Q: The target is a putative sensory transduction regulator from Paracoccus homiensis.

Target sequence: MRSIVASLCLASLTAFGAAAQVPGDADVIEILMQERGFAVQRSIDQFGDPQIRSQIDGTRFSIYFYECAPGPCGSIQFVALFDGQPPPDPRRLNSWNRDFRFAKTYADRSGDVVVEMDVSLTDDGIGRNNFYDILDRWRVTLAEFRRYHNR

Starting minibinder: MEREVPGSDDNDITVRVFVLRDDDGKIVAIVVIKRDGKTVGILLEASEVQYKTVRFRDANGKLFEVKVKFVAGDDDLDSARVEVEVREVEE

Computed backbone of the complex, before any changes:
Amino acid sequence: MRSIVASLCLASLTAFGAAAQVPGDADVIEILMQERGFAVQRSIDQFGDPQIRSQIDGTRFSIYFYECAPGPCGSIQFVALFDGQPPPDPRRLNSWNRDFRFAKTYADRSGDVVVEMDVSLTDDGIGRNNFYDILDRWRVTLAEFRRYHNR
Amino acid sequence: MEREVPGSDDNDITVRVFVLRDDDGKIVAIVVIKRDGKTVGILLEASEVQYKTVRFRDANGKLFEVKVKFVAGDDDLDSARVEVEVREVEE
């Protein structure tokens, strides 16, 4: 057996007052998604910020990271794109936005339909189980959107 | 809260450790190990000492074994410790 590297680390937490929660850190978000069974592909967006690509129930989506300099990012955004063929009725997109919670939808400049959901992770972050619930809500949101708008 | 990990950037291995308190009050450690652009995560929930051992392959096909010990007695975040050992396993 060959040992290349052994790292021994002892870490003590010195922060008091606020509960340490899930930060806007791409490594942490990746690992929590993997814990929930998502396959995760990492990349860097055009601004140098982290990006995650994944899929759920056959629907591809991305997670964009915002407000990242320096340290943990202040928010993340789940984004799914749907082909704009046939062209969406703007009134039906507006009705979705009025009648459904958590995500918003609109047609982008190329005519594709966007569904996006923002999550704030500033300061205290969110609890780990709350993050898992957000993943479940995203799954349900995408399923409802597909059913409501075109399958 | 992220912790500094001595020697974590040596020879293409990066180790990051996050200690957090869950919604139910339990102390949890997230150990992130990166090599050759691949990420391996280890989650530990503790009211007592916990051990986990995982194996992963890097981009060159080399097999590694990661042993993690998490100590979080008395429910105090300040007393939480994580020990990480990474070794190559020759096949």

A: All structures and changes in binding described here are computed, not measured.

Q: What does K34Y/D78W do to the starting binder?

A: It is predicted to weaken binding greatly. The binder's strand residue K34 forms a salt bridge with target D27, whereas tyrosine offers only an uncharged hydrogen bond and packing. In a binder loop, W78 gains contact with target F16, but binder T39 loses target E30. The missing charge pair may be the cost, though the edits are not separated. The starting design remains the running best.

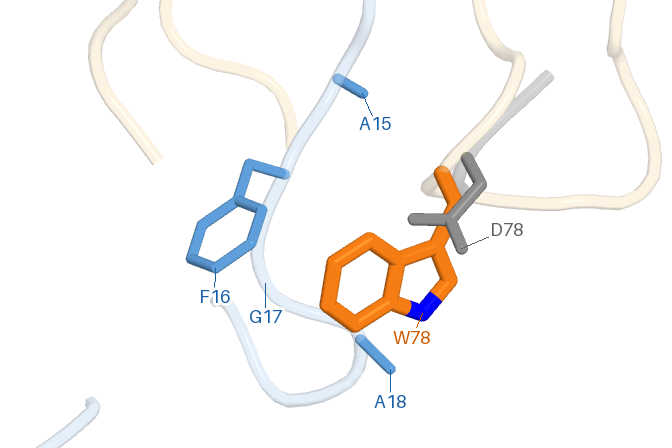
D78W is shown near target A15 and F16, with the old side chain gray, the new one orange and target residues blue. Each close-up shows one of several predicted models, with close polar atoms joined by dashes; some don't hold up in repeat predictions, and the text doesn't count them.

Q: How does I13E/R81F fare?

A: This variant is far inferior by the score. Originally, the binder's loop residue I13 has no lasting target contact, and its strand residue R81 lies against target L10. The variant cannot be placed reliably on the target, so its contacts offer no explanation.

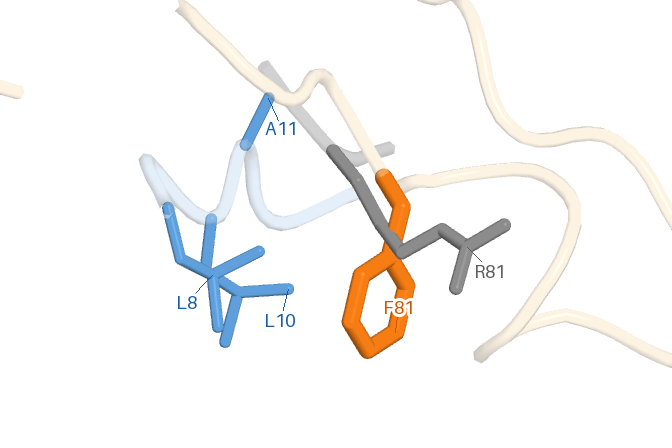
R81F is shown with target L8, L10 and A11.

Q: What about L77M/E83K?

A: The pair is computed to be unfavorable. At binder loop position 77, methionine touches target A15 where leucine touched L13. The charge reversal at strand position 83 trades packing against target L8 for glancing contact with L10 and A11. Binder D23 also loses a hydrogen bond to the target's N129 backbone, and new contacts elsewhere apparently fail to compensate.

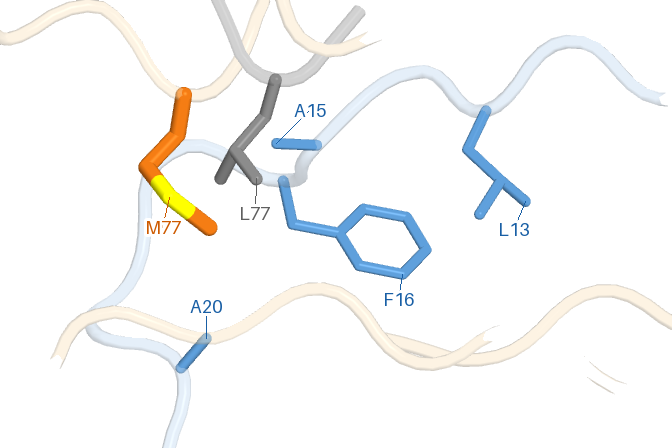
L77M is shown with target L13, A15, F16 and A20.

Q: And D23T/K34N?

A: These edits are predicted to destabilize the complex severely. The binder's loop residue D23 normally hydrogen-bonds to the backbone of target R128 and N129, while binder K34 pairs with target D27. No trustworthy pose emerges for the variant. Removing both charges plausibly disturbs two polar anchors at once.

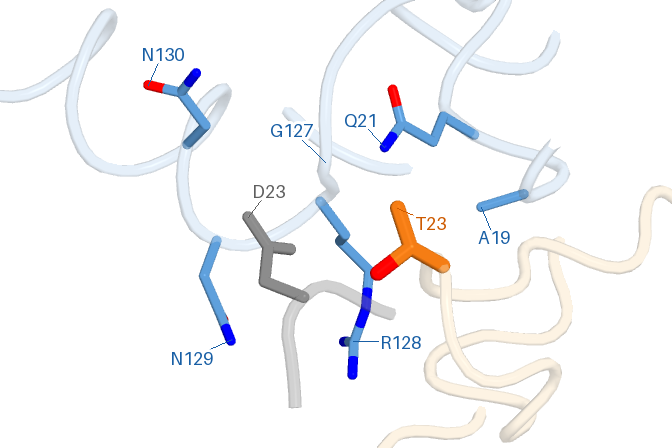
D23T, laid onto the earlier pose, is shown with target G127, R128, N129 and N130.

Q: What happens with M1L/V86I?

A: Binding is predicted to weaken. In the binder's first strand, L1 meets target L10 instead of the L13 and A15 that methionine touched. In its last strand, I86 gains a backbone hydrogen bond with target I4, which valine lacked. Meanwhile binder D23 loses its bond to the target's N129 backbone, and binder T39 leaves target E30, perhaps outweighing that gain.

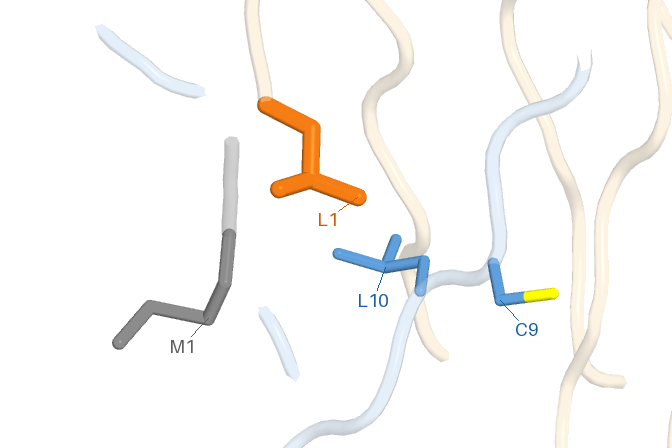
M1L is shown with target C9 and L10.

Q: How does R3Y/V32A compare?

A: It is predicted to be harmless, with no real gain. Binder Y3 rests against target A11, giving up arginine's contact with L13 and hydrogen bond to the S12 backbone. The smaller binder A32, in a strand, still reaches target D27 but no longer I31. Those lost contacts seem dispensable here, and the running best is unchanged.

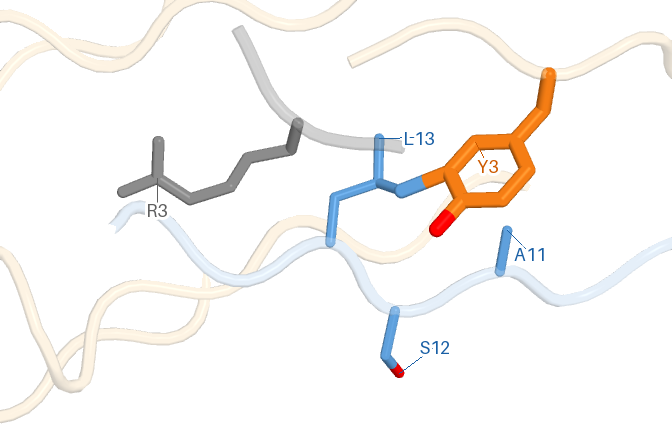
R3Y is shown with target A11, S12 and L13.

Q: What is the effect of L43A/L77V?

A: The variant is computed to be highly unfavorable. Binder strand position 43 only skims target E35 and R128 with either side chain. Binder V77 loses leucine's contact with target L13, as does binder M1. Trimming two leucines may cost hydrophobic packing, possibly within the binder too.

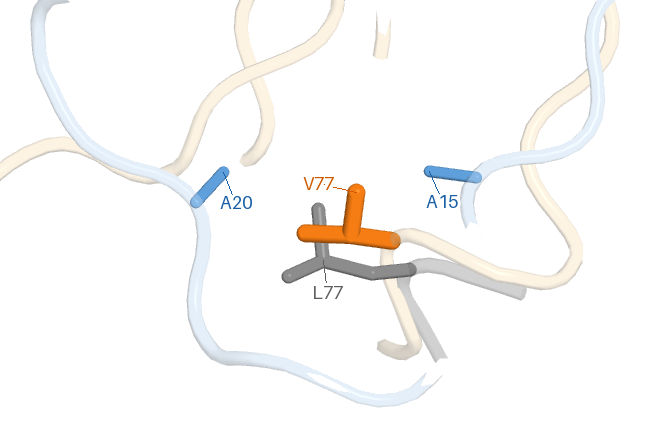
L77V is shown with target A15 and A20.

Q: What does N11Y/V19L do?

A: It is superior by the score and becomes the running best. Binder loop position 11 has no persistent target contact before or after, and strand position 19 only grazes target A20 in both. The pose shifts, with binder L20 gaining target V22 while a few other contacts lapse. Direct contacts do not explain the improvement, so the larger side chains may act through the binder's own shape.

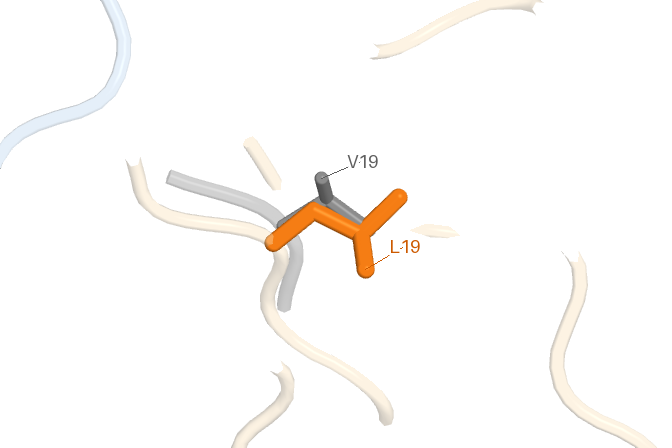
V19L is shown, with no target residue close enough to draw.

Q: With those edits carried forward, how does R21H/L43H fare?

A: It is predicted to be very harmful. Binder H21 keeps arginine's backbone pairing with target A20, adds another hydrogen bond there, and touches A19 instead of G17. Binder H43 retains leucine's contact with target E35 and adds a hydrogen bond to R128. The pose also moves. These added bonds do not account for the decline, although replacing a hydrophobic leucine with a polar ring could carry a cost.

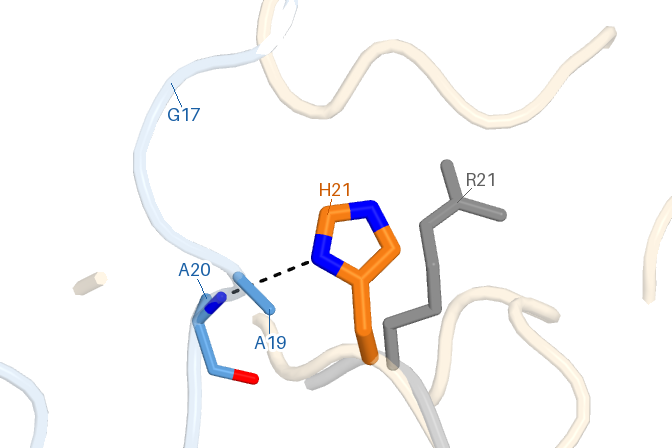
R21H is shown with target G17, A19 and A20.

Q: And R21K/V28F?

A: This pair is predicted to strengthen binding and joins the running best. Binder K21 preserves the backbone pairing with target A20 and moves from G17 to A19. At binder strand position 28, valine scarcely reached target R128, whereas phenylalanine rests against it. As the pose shifts, binder D23 gains contact with target G127 and a hydrogen bond to the N129 backbone. An aromatic ring suits arginine's flat, charged end, which may help, but the edits share the credit.

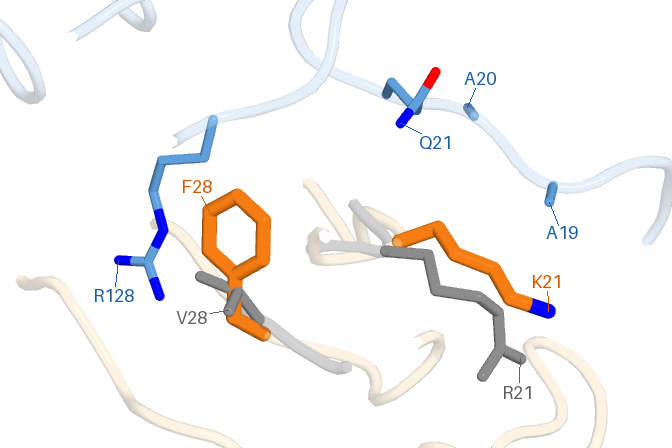
R21K/V28F is shown with target A19, A20, Q21 and R128.

Q: What does R81T/E85L do on that background?

A: It is essentially level by the score, so it is not kept. In the binder's last strand, position 81 now just brushes target L13, whether arginine or threonine. Binder L85 lies against target L8, where glutamate only skimmed C9, but this hydrophobic contact brings no evident benefit.

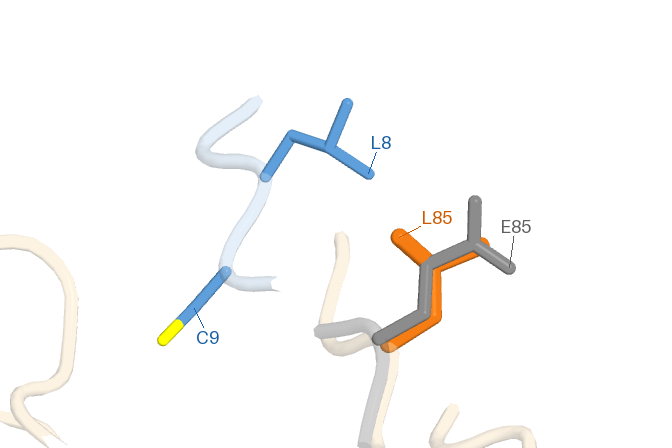
E85L is shown with target L8 and C9.

Q: What about E4K/E85L?

A: Predicted binding stays about the same. Binder position 4, in the first strand, holds no stable target contact with either charge. Binder L85 now only grazes target V5, so this leucine seems to have no fixed partner.

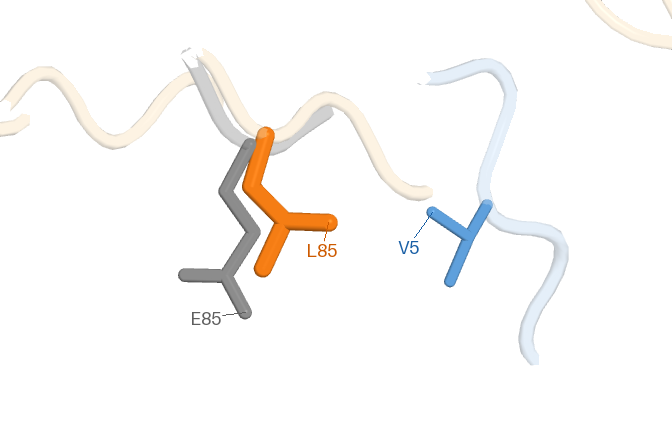
E85L is shown with target V5.

Q: How does E4K/D78A fare?

A: It is computed to be neutral. Binder K4 again has no regular target contact. In the running best, binder D78 forms a backbone hydrogen bond with target A15, while alanine leaves only faint contacts nearby. That bond appears expendable.

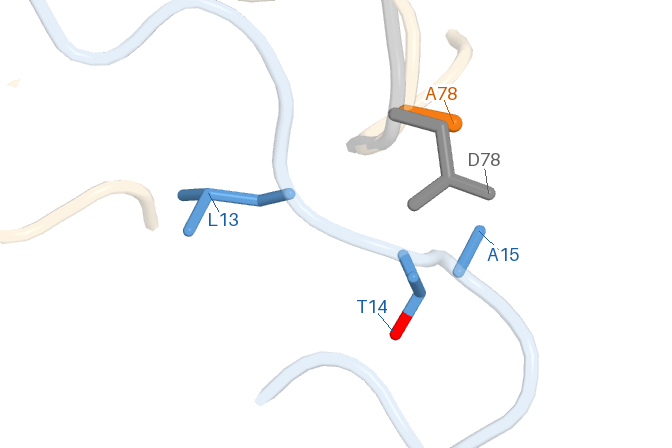
D78A is shown with target L13, T14 and A15.

Q: And P6D/D78S?

A: These edits are predicted to be harmless, but no improvement. Binder loop position 6 loses its slight touch on target C9, and binder S78 gives up the backbone bond to target A15. Binder Y11 and L19 pick up target S7 and L13, respectively. The running best stays as it is.

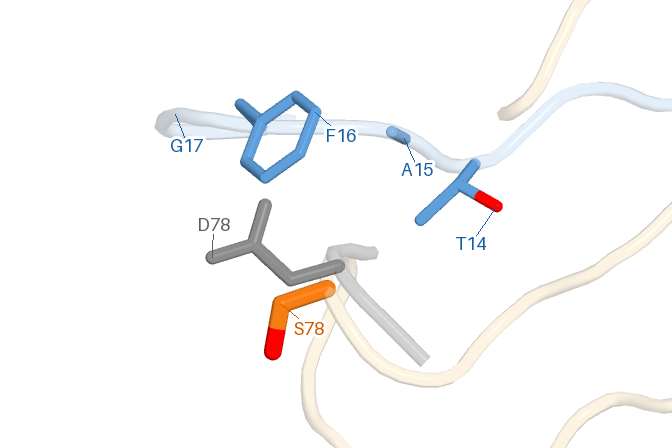
D78S is shown with target T14, A15, F16 and G17.

Q: What happens with L20I/D78E?

A: The complex is predicted to be destabilized. The binder's strand residue L20 sits against target A20 and P23, but isoleucine makes only marginal contacts. Binder E78 loses the bond to target A15, and binder D23 loses target G127 and its bond to the N129 backbone. Since alanine and serine shed the A15 bond harmlessly, isoleucine's branching near the backbone is the likelier problem, though glutamate is not cleared.

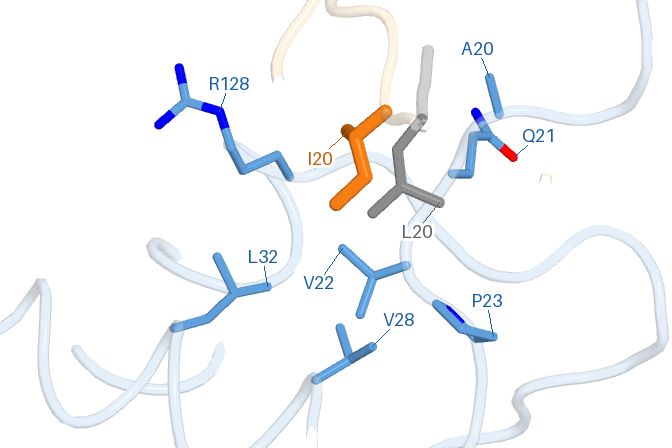
L20I is shown with target A20, Q21, V22, P23 and R128.

Q: How does R3F/F28V compare?

A: It is markedly inferior by the score. Binder F3 hardly reaches target L13, whereas arginine lay against both A11 and L13. Binder V28 still touches target R128, yet binder D23 again loses G127 and the N129 backbone bond, and binder F18 leaves target D25. This fits a role for F28 in seating the D23 loop, but R3F may also contribute.

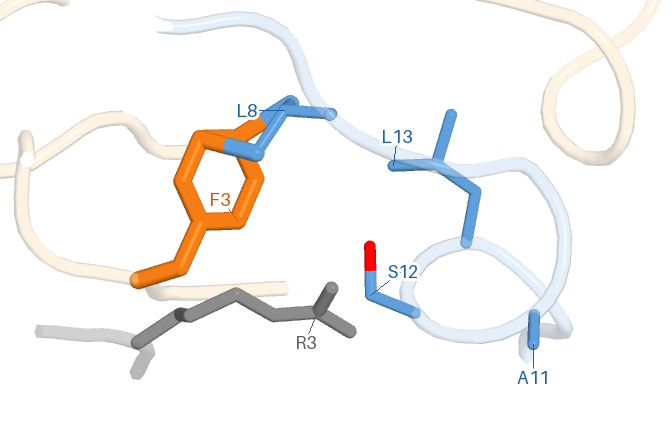
R3F is shown with target L8, A11, S12 and L13.

Q: What does R16Q/E45D do?

A: It is predicted to be harmful. The binder's strand residue R16 forms salt bridges with target D25 and D27, while neutral glutamine merely brushes D27. In a binder loop, the shorter D45 keeps glutamate's salt bridge to target R128 and escapes the like charge of E35. The loss therefore probably comes from leaving the acidic patch without its arginine.

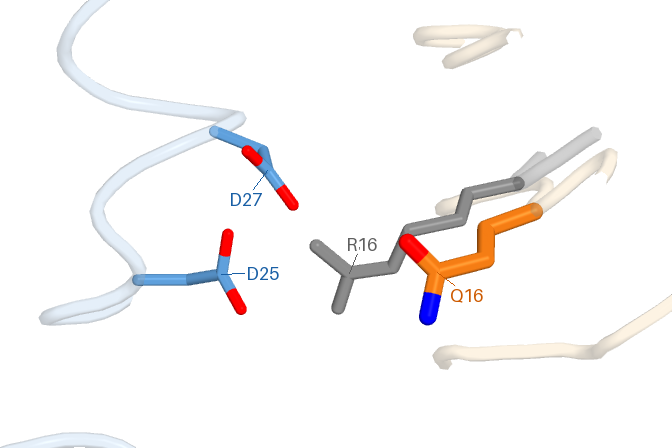
R16Q is shown with target D25 and D27.

Q: What about L20V/D22F?

A: Binding is predicted to weaken sharply. In the running best, binder L20 contacts target A20 and P23, and binder D22, on the same strand, pairs with target R128. Valine is shorter and phenylalanine has no charge, so both interactions could suffer, but the variant's pose is too uncertain to tell.

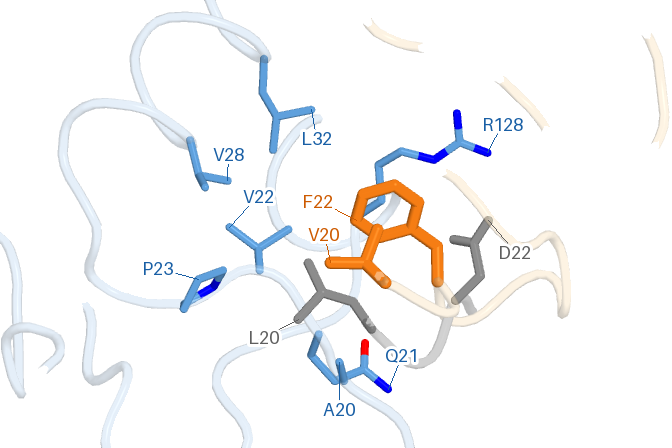
L20V/D22F is shown with target A20, P23 and R128.

Q: Which design is best overall?

A: The one carrying N11Y/V19L/R21K/V28F. It is far superior to the start by the score, and its interface is predicted with confidence.

Final sequence: MEREVPGSDDYDITVRVFLLKDDDGKIFAIVVIKRDGKTVGILLEASEVQYKTVRFRDANGKLFEVKVKFVAGDDDLDSARVEVEVREVEE

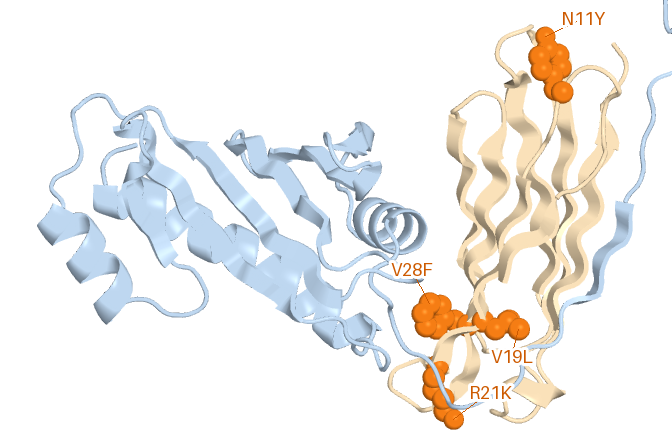
The final complex is shown with the target pale blue, the binder pale orange and the changed side chains as orange spheres.

Q: What does this target want from a binder?

A: The predictions favor complementary charges at two sites. Target D25 and D27 suit positive side chains, supplied by binder R16 and K34. Target R128 suits acidic ones at binder positions 22 and 45, with aromatic F28 against it and D23 bonding to the backbone of target R128 and N129.

They also favor leucine at binder position 20 against target A20 and P23, and backbone pairing between binder K21 and target A20. Binder F18 and I30 add hydrophobic packing against target V28, I31 and L32. Binder Y11 and L19 are worth keeping, though their role is unclear.

Binder positions 4, 6, 81 and 85 tolerate the changes tried on the best design, and position 78 accepts small residues. The predictions discourage removing the charged anchors, replacing the leucines at binder positions 20, 43 and 77, or counting on an extra hydrogen bond to improve a design. Because every variant carries paired edits, these preferences for individual positions remain inferences.